Designing a small helical binder for very short patch repair endonuclease

The site on very short patch repair endonuclease poses a mixed chemical problem. It presents greasy and aromatic side chains interleaved with lysines and arginines, so a binder must cover nonpolar surface without burying charges that have no partner. Every structure here is computed, and each effect on binding is a judgment drawn from how a structure prediction model rates the interface, not a measurement.

The target sequence: MVDVFSKEKRSWIMSRIRSKNSKLEVSFRKILWREGFRYRVHYKKLPGKPDIVFTKQKVAVFIDSHFWHGYNWEKKKKKLKSEYWQWKIPYNMERDKRVNKELKKMGWKVLRFWEHEIKKNPYSCIDKIRKALL

The starting binder, 91 residues long: MFTLEELIFAFEELLDEVRKAEKFDYDKVDLLGNIAEYLYEDHGDRVPSVLKIAGQVLFKAEKIEDDDEIREIMIEKLEEIIKRLKEIAAQ

Backbone model:
């Protein structure tokens, strides 16, 4: 099925999909920058590819989506009935723990924030980052 | 909420991007994840086999370091995803 949508609709679909969670991350990074923080983004040299990295202080920050990182997994597994997802989400949760341990062994402090925590109170999350940088 | 047809279009666009990219970019893997997340949220009970395929690609992308190998896997699996979704939508 090649093309049942107008150019405008096609652009809107892809813009919505590409920006899933990215507006939150960008807005959070803008607040950090304004508050005087200087960091690198999507730093591929570290396990887990942290979203925000403070290389001098060795602090790694992850912004976790609810779906892939298992927010409220015990309730969600009733809805994610597929056999694949029933092992995949717990596998991702275990991978997150392993990544945290690897980073700690490398001398990094690790912070993880759920999307809703950043949406509700970004300054509380920033305060945790500030404390980690001291 | 996306319709199934809108999500099929998204997979087709991703496939086209993966085929045409001069350099394979892991942003394509992130985009697959975003489409799969919407697919689950909006149509999850109808498409368990498609979600399984998408998850397998994402899993392999974490383990394989060769960009050309990942690109080939994505092309193959996106073609399969699109075919299956079109069959489901025609029902």
């Amino acid at each position: 099925m090649v093309d049942v949508f107008s150019k405008e609709k096609r652009s809107w679909i892809m813009s919505r999909i590409r920006s899933k969670n990215s507006k939150l991350e960008v807005s959070f990074r803008k607040i950090l920058w304004r508050e005087g923080f200087r960091y690198r983004v999507h730093y591929k040299k570290l396990p887990g590819k942290p979203d925000i990295v403070f290389t001098k202080q060795k602090v790694a920050v992850f912004i976790d989506s609810h779906f892939w990182h298992g927010y409220n997994w015990e309730k969600k597994k009733k809805k994610l009935k597929s056999e694949y997802w029933q092992w995949k989400i717990p596998y991702n949760m275990e991978r997150d723990k392993r990544v945290n341990k690897e980073l700690k062994k490398m001398g990094w402090k690790v912070l993880r924030f759920w999307e809703h925590e950043i949406k509700k109170n970004p300054y509380s999350c920033i305060d945790k980052i500030r404390k980690a940088l001291l | 909420m996306f319709t199934l047809e809108e999500l099929i279009f998204a997979f087709e666009e991703l496939l086209d991007e993966v085929r045409k990219a001069e350099k394979f970019d892991y942003d394509k893997v992130d985009l697959l994840g975003n489409i799969a997340e919407y697919l689950y949220e909006d149509h999850g009970d109808r498409v368990p086999s498609v979600l399984k395929i998408a998850g397998q690609v994402l899993f392999k992308a974490e383990k394989i370091e060769d960009d050309d190998e990942i690109r080939e896997i994505m092309i193959e699996k996106l073609e399969e995803i699109i075919k299956r979704l079109k069959e489901i939508a025609a029902q």

Binder F2, in a loop, and F9, on helix 1, lie against the target helix carrying I13 and I17. Binder helix 2 runs past target I17, K20 and F67, and helix 3 approaches target W68 and W87. Each step mutates the incumbent, the best design so far. Mutations always name binder residues.

Step 1 makes E37R and Y40M on helix 2, where E37 touches target K20 and F67, and Y40 touches target F67 and L80. The score is essentially unchanged. R37 keeps F67, while M40 reaches L80 and W85. Binder N34, Y38 and E41 all lose target K20, perhaps because arginine repels it, and the methionine's nonpolar contacts may compensate.

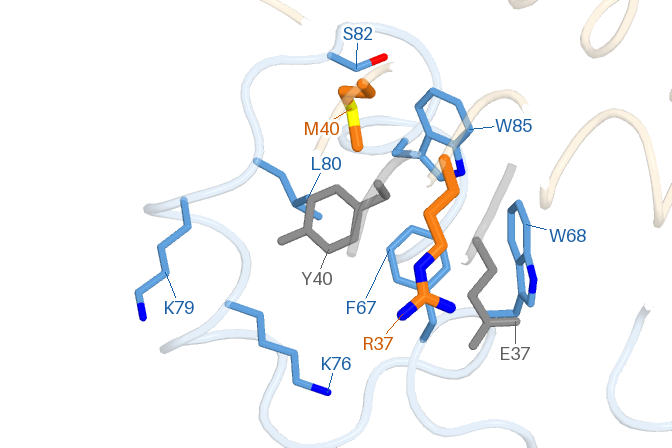
E37R and Y40M near target F67, L80 and W85, with old side chains gray, new ones orange and target residues blue. Here and below, any dashes link polar atoms that lie close in one sampled model; only those that persist from model to model count as bonds in the text.

Step 2 makes F59M on helix 3, replacing a ring that rests on target W87. Predicted binding holds level. M59 lies against target Y84 instead, apparently a fair exchange of one aromatic partner for another.

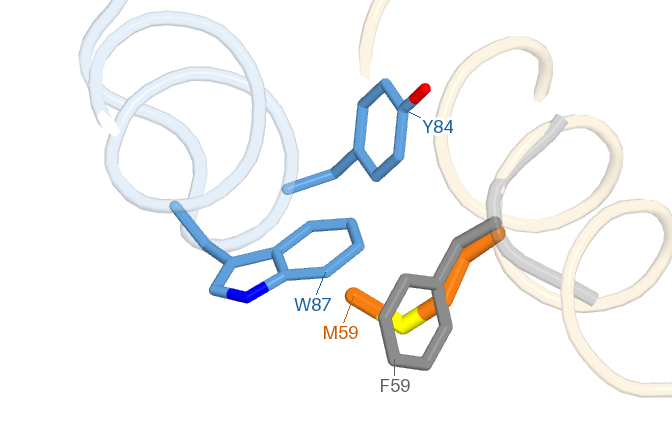
F59M near target Y84 and W87, with the old binder laid onto the new pose.

Step 3 combines E37D with K63P. E37 lies against target K20 and F67, whereas K63, on helix 3, has no lasting contact. The variant ties with the incumbent. D37 stays by K20, gives up F67 and hydrogen bonds to target W68, so the shorter acid seems to fit. P63 makes no steady contact either.

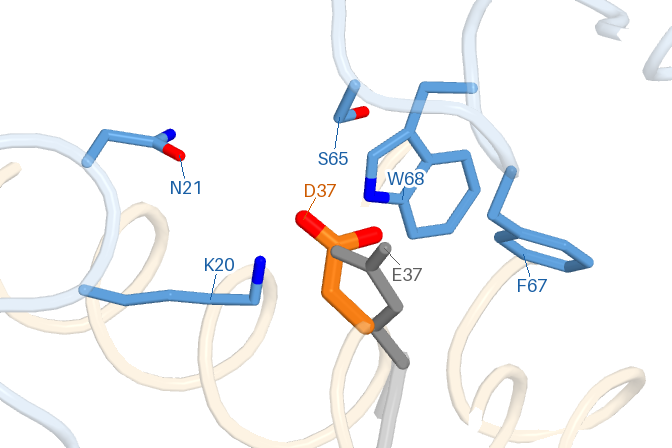
E37D near target K20, F67 and W68.

Step 4 replaces two helix 2 tyrosines through Y38E and Y40Q. Y38 covers target I17 and K20, and Y40 covers target F67 and L80. The pair is predicted to diminish binding, and the binder can no longer be placed reliably. Losing both rings plausibly removes too much nonpolar surface, though the two effects cannot be separated.

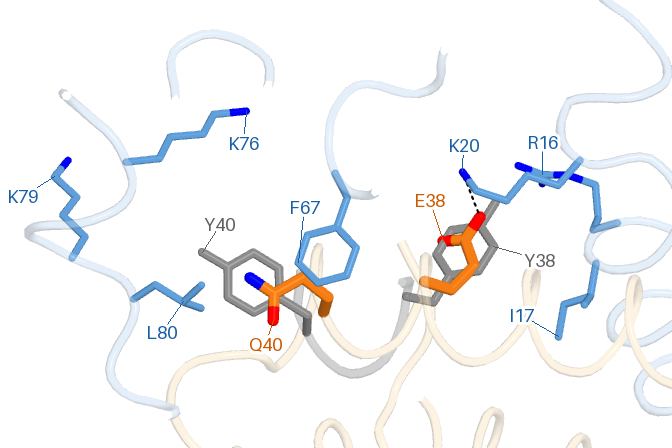
Y38E and Y40Q near target I17, K20, F67 and L80.

Step 5 makes K52L, at a helix 3 lysine that only grazes target W85. By the score, little changes. L52 settles against target S82 and Y84, and binder E37 gains a hydrogen bond to target N21. Added contacts do not guarantee a gain, and the starting design remains the incumbent.

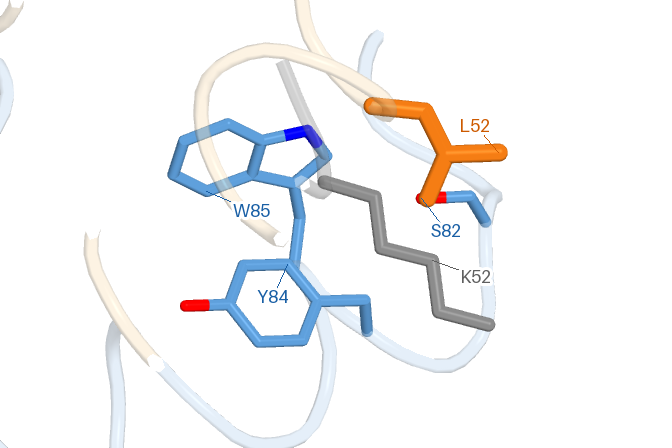
K52L near target S82, Y84 and W85.

Step 6 pairs L31I and E37L on helix 2. L31 leans on target R18, and E37 on target K20 and F67. This design is inferior by the score, with a pose too uncertain to read. Leucine cannot offer the polar interactions of an acid, and beta-branched isoleucine suits a helix less well than leucine, so either could be responsible.

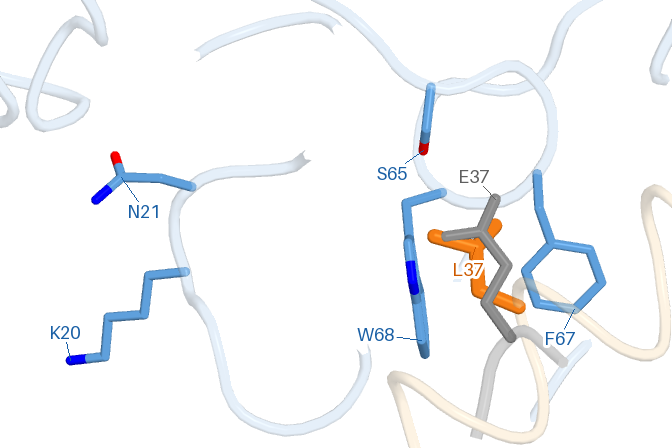
E37L near target K20, N21, F67 and W68.

Step 7 makes K63I, at a position with no persistent target contact. Predicted binding is about the same. I63 also stays clear of the target, which probably explains the indifference.

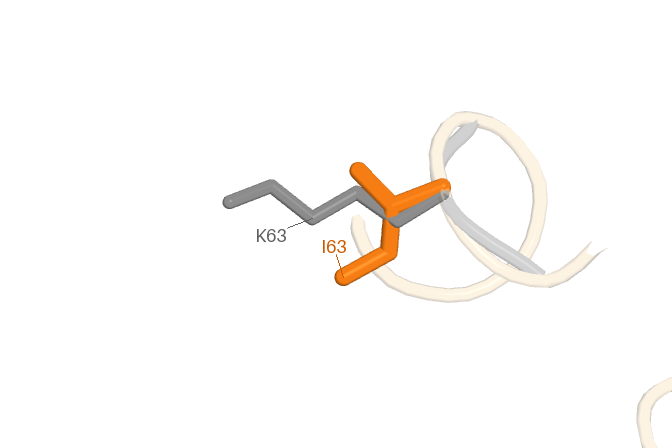
K63I, with the old binder laid onto the new pose and no target residue close enough to draw.

Step 8 makes I35L, where the helix 2 isoleucine sits against target I17. The mutation is predicted to boost binding, and it enters the incumbent. L35 still touches I17, but further along the helix A36 now meets target W85, E37 hydrogen bonds to target N21, and Y40 reaches target K76. Leucine branches one carbon further from the backbone, which may let the whole helix seat better.

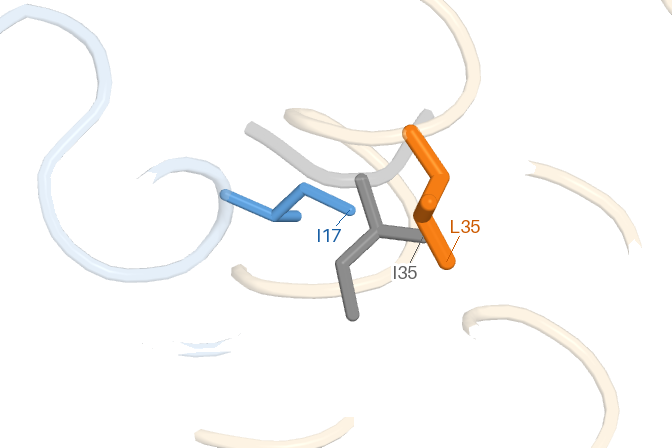
I35L beside target I17.

Step 9 makes F59L. In the new incumbent, F59 touches target Y84 and W87. The score hardly moves. L59 keeps Y84 and trades W87 for E83, suggesting, as methionine does, that this position needs no ring. F59 stays for now.

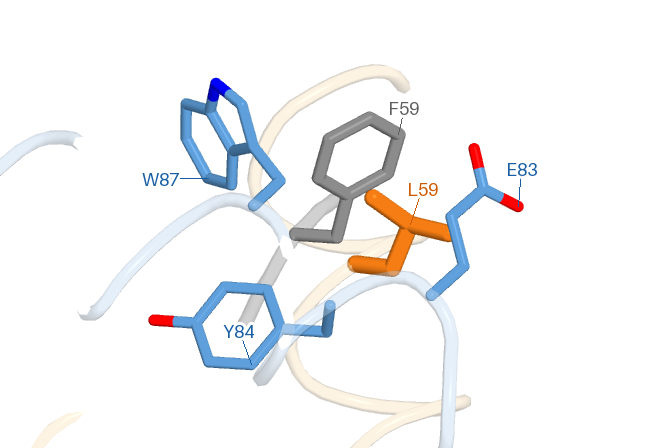
F59L near target E83, Y84 and W87.

Step 10 brings F2V and E62Q. F2 spans target W12, I13, R16 and I17. E62, on helix 3, lies against target Y84 and W87, hydrogen bonds to Y84 and forms a salt bridge with K88. The result is inferior by the score. V2 reaches only R16 and I17, and Q62 retains only W87. Both a smaller nonpolar surface and a lost ion pair are plausible costs.

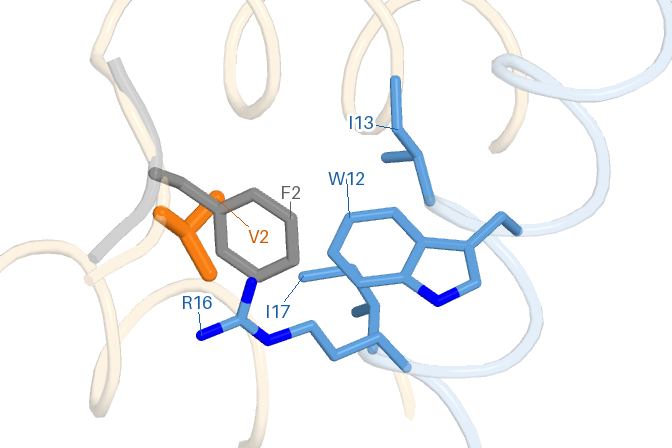
F2V near target W12, I13, R16 and I17.

Step 11 makes G55E and F59K on helix 3. G55 just brushes target Y84 and W85, while F59 rests on target Y84 and W87. Together they are predicted to diminish binding sharply. E55 contacts Y84 and W85, hydrogen bonding to the latter, and K59 keeps only W87. On helix 2, A36 loses target W85 and Y40 loses target K76. A likely reading is that the glutamate crowds a close approach, or that charges fare poorly among these rings.

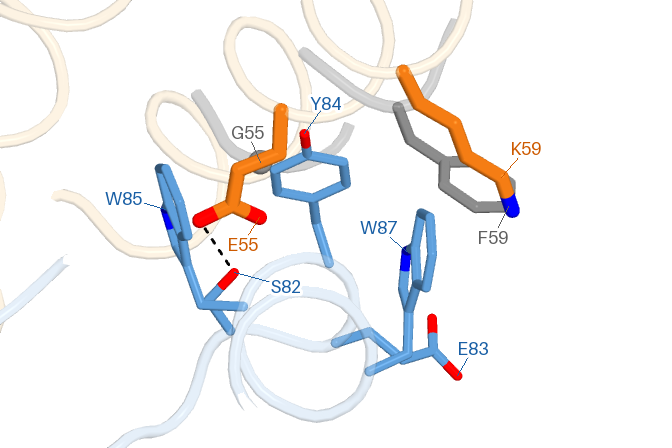
G55E and F59K near target Y84, W85 and W87.

Step 12 joins F2Q to Y40L. F2 covers target W12, I13, R16 and I17, and Y40 now touches target F67, K76, K79 and L80. By the score, the variant is far inferior. Q2 holds only I17, and L40 keeps F67 and L80 but loses both lysines. As in step 10, shrinking coverage at position 2 accompanies a loss, although the partner mutation again prevents a clean attribution.

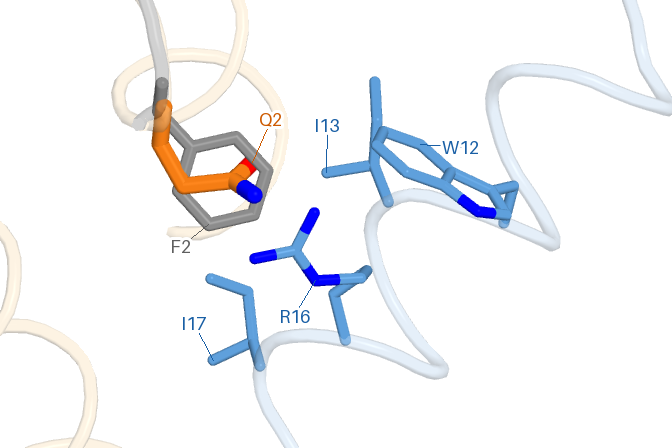
F2Q near target W12, I13, R16 and I17.

Step 13 introduces Y40D and L58D. Y40 lies among target F67, K76, K79 and L80, and L58, on helix 3, lies against target Y84 and W85. Predicted binding is diminished. D40 keeps F67 and forms a salt bridge with K76, while D58 shifts to target W68 and pairs with K88. Other contacts rearrange, with binder A36 leaving target W85 and E37 losing its salt bridge to target K20. The new ion pairs apparently cannot repay the lost packing.

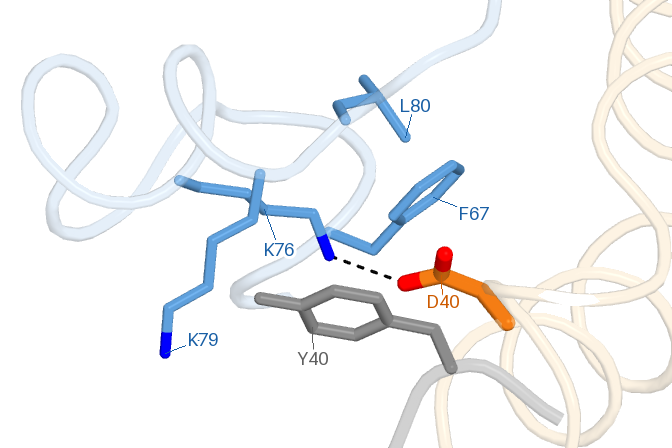
Y40D near target F67, K76, K79 and L80.

Step 14 makes L35Y and E37R. L35 touches target I17. E37 contacts target F67, forms a salt bridge with K20 and hydrogen bonds to N21 and W68, though it sits near the like charge of target E115. The combination is inferior by the score. Y35 keeps I17 and hydrogen bonds to target R18, while R37 merely rests on F67 and W68. Binder F2 loses target W12 and I13, L31 loses I17, and binder K28 approaches the like charge of R18. The bulky tyrosine may displace the binder. Arginine, tolerated in step 1, may also cost more now that it removes a polar network.

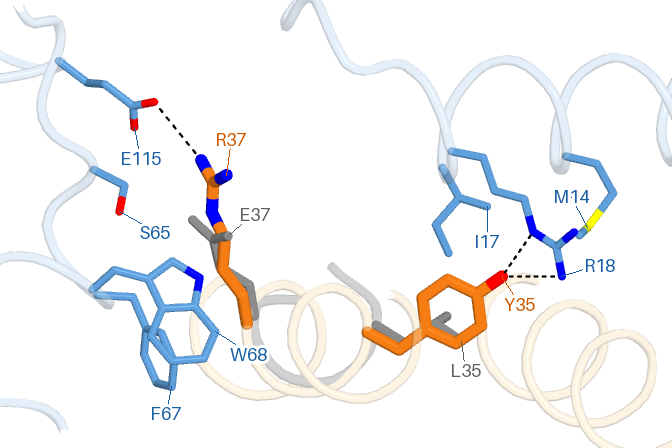
L35Y and E37R near target I17, R18, F67 and W68.

Step 15 combines V18I with F59M. V18, on helix 1, has no regular target contact, and F59 touches target Y84 and W87. This design is superior by the score, and both mutations are carried forward. I18 stays off the interface, and M59 lies against target E83 and Y84. F59M alone is neutral in step 2, but on a different background, so neither mutation can take the credit. Isoleucine might improve the binder's internal packing.

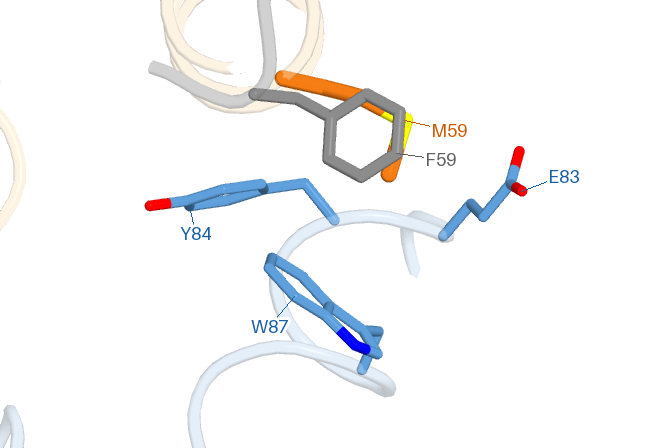
F59M near target E83, Y84 and W87.

Step 16 makes Y26Q on helix 2 and K77G on helix 4, where neither original residue keeps contact with the target. The pair is predicted to boost binding and joins the incumbent. The new residues also remain out of contact, although binder E62 gains packing against target Y84. The contacts do not really explain this gain, which may be indirect.

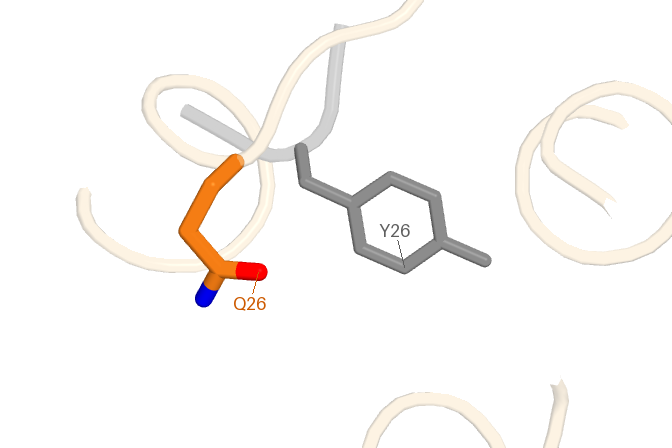
Y26Q, with no target residue close enough to draw.

Step 17 makes Y38H, changing the ring that covers target I17 and K20. The variant is inferior by the score. H38 keeps I17 but loses K20, as do binder N34 and E37, whose salt bridge disappears. Tyrosine's larger ring probably supports the lysine's aliphatic stem and helps position it for these neighbors.

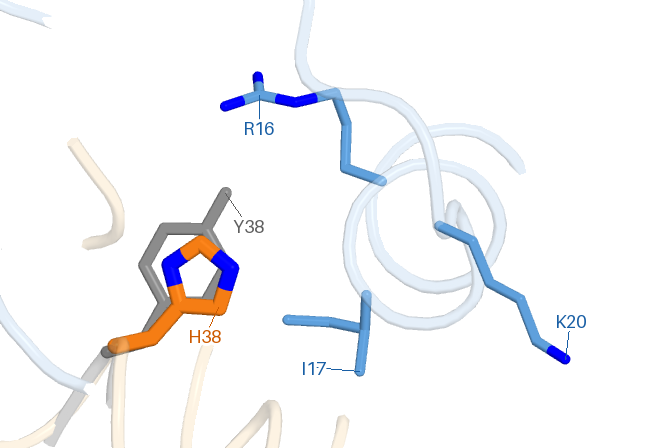
Y38H near target R16, I17 and K20.

The best design overall is the incumbent from step 16, carrying V18I, Y26Q, I35L, F59M and K77G. It is far superior to the start by the score, and its interface is predicted with confidence.

Its sequence: MFTLEELIFAFEELLDEIRKAEKFDQDKVDLLGNLAEYLYEDHGDRVPSVLKIAGQVLMKAEKIEDDDEIREIMIEGLEEIIKRLKEIAAQ

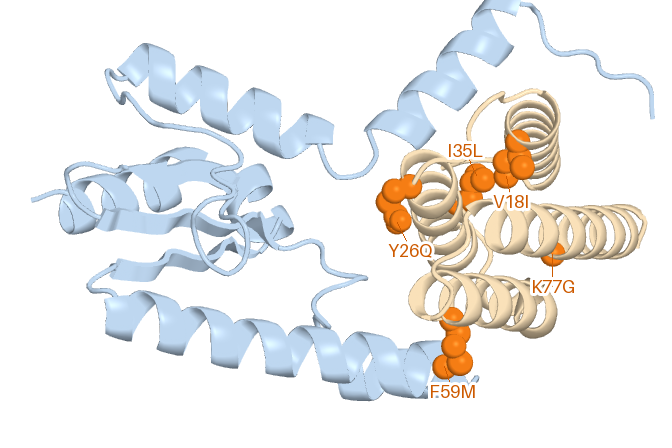
The whole final complex, with the target pale blue, the binder pale orange and side chains that differ from the start as orange spheres.

The predictions favor broad nonpolar coverage of the target helix around I13 and I17. Binder F2 and F9 supply large rings, and L35 and Y38 meet I17. Leucine over isoleucine at 35 and tyrosine over histidine at 38 are the clearest preferences, since each is tested alone. Acids border this patch, with binder E6 pairing with target K9, E17 with R18, and E37 and E41 with K20. The last three and E6 describe the modelled interface, but only position 37 among them is varied. There, aspartate and, in one pairing, arginine are tolerated.

Across the rest of the site, the predictions favor a long, largely nonpolar side chain at binder position 40, where tyrosine spans target F67, K76, K79 and L80. Against target Y84 and W85, they favor keeping G55 small and L58 nonpolar, with methionine, leucine or phenylalanine at 59 and glutamate at 62 to meet target K88. These preferences are less certain where they rest on paired mutations. On the same evidence, a designer should avoid small or polar replacements for F2, a bulky ring at 35, and new charges at 55, 58 or 59, even when they offer a hydrogen bond or salt bridge.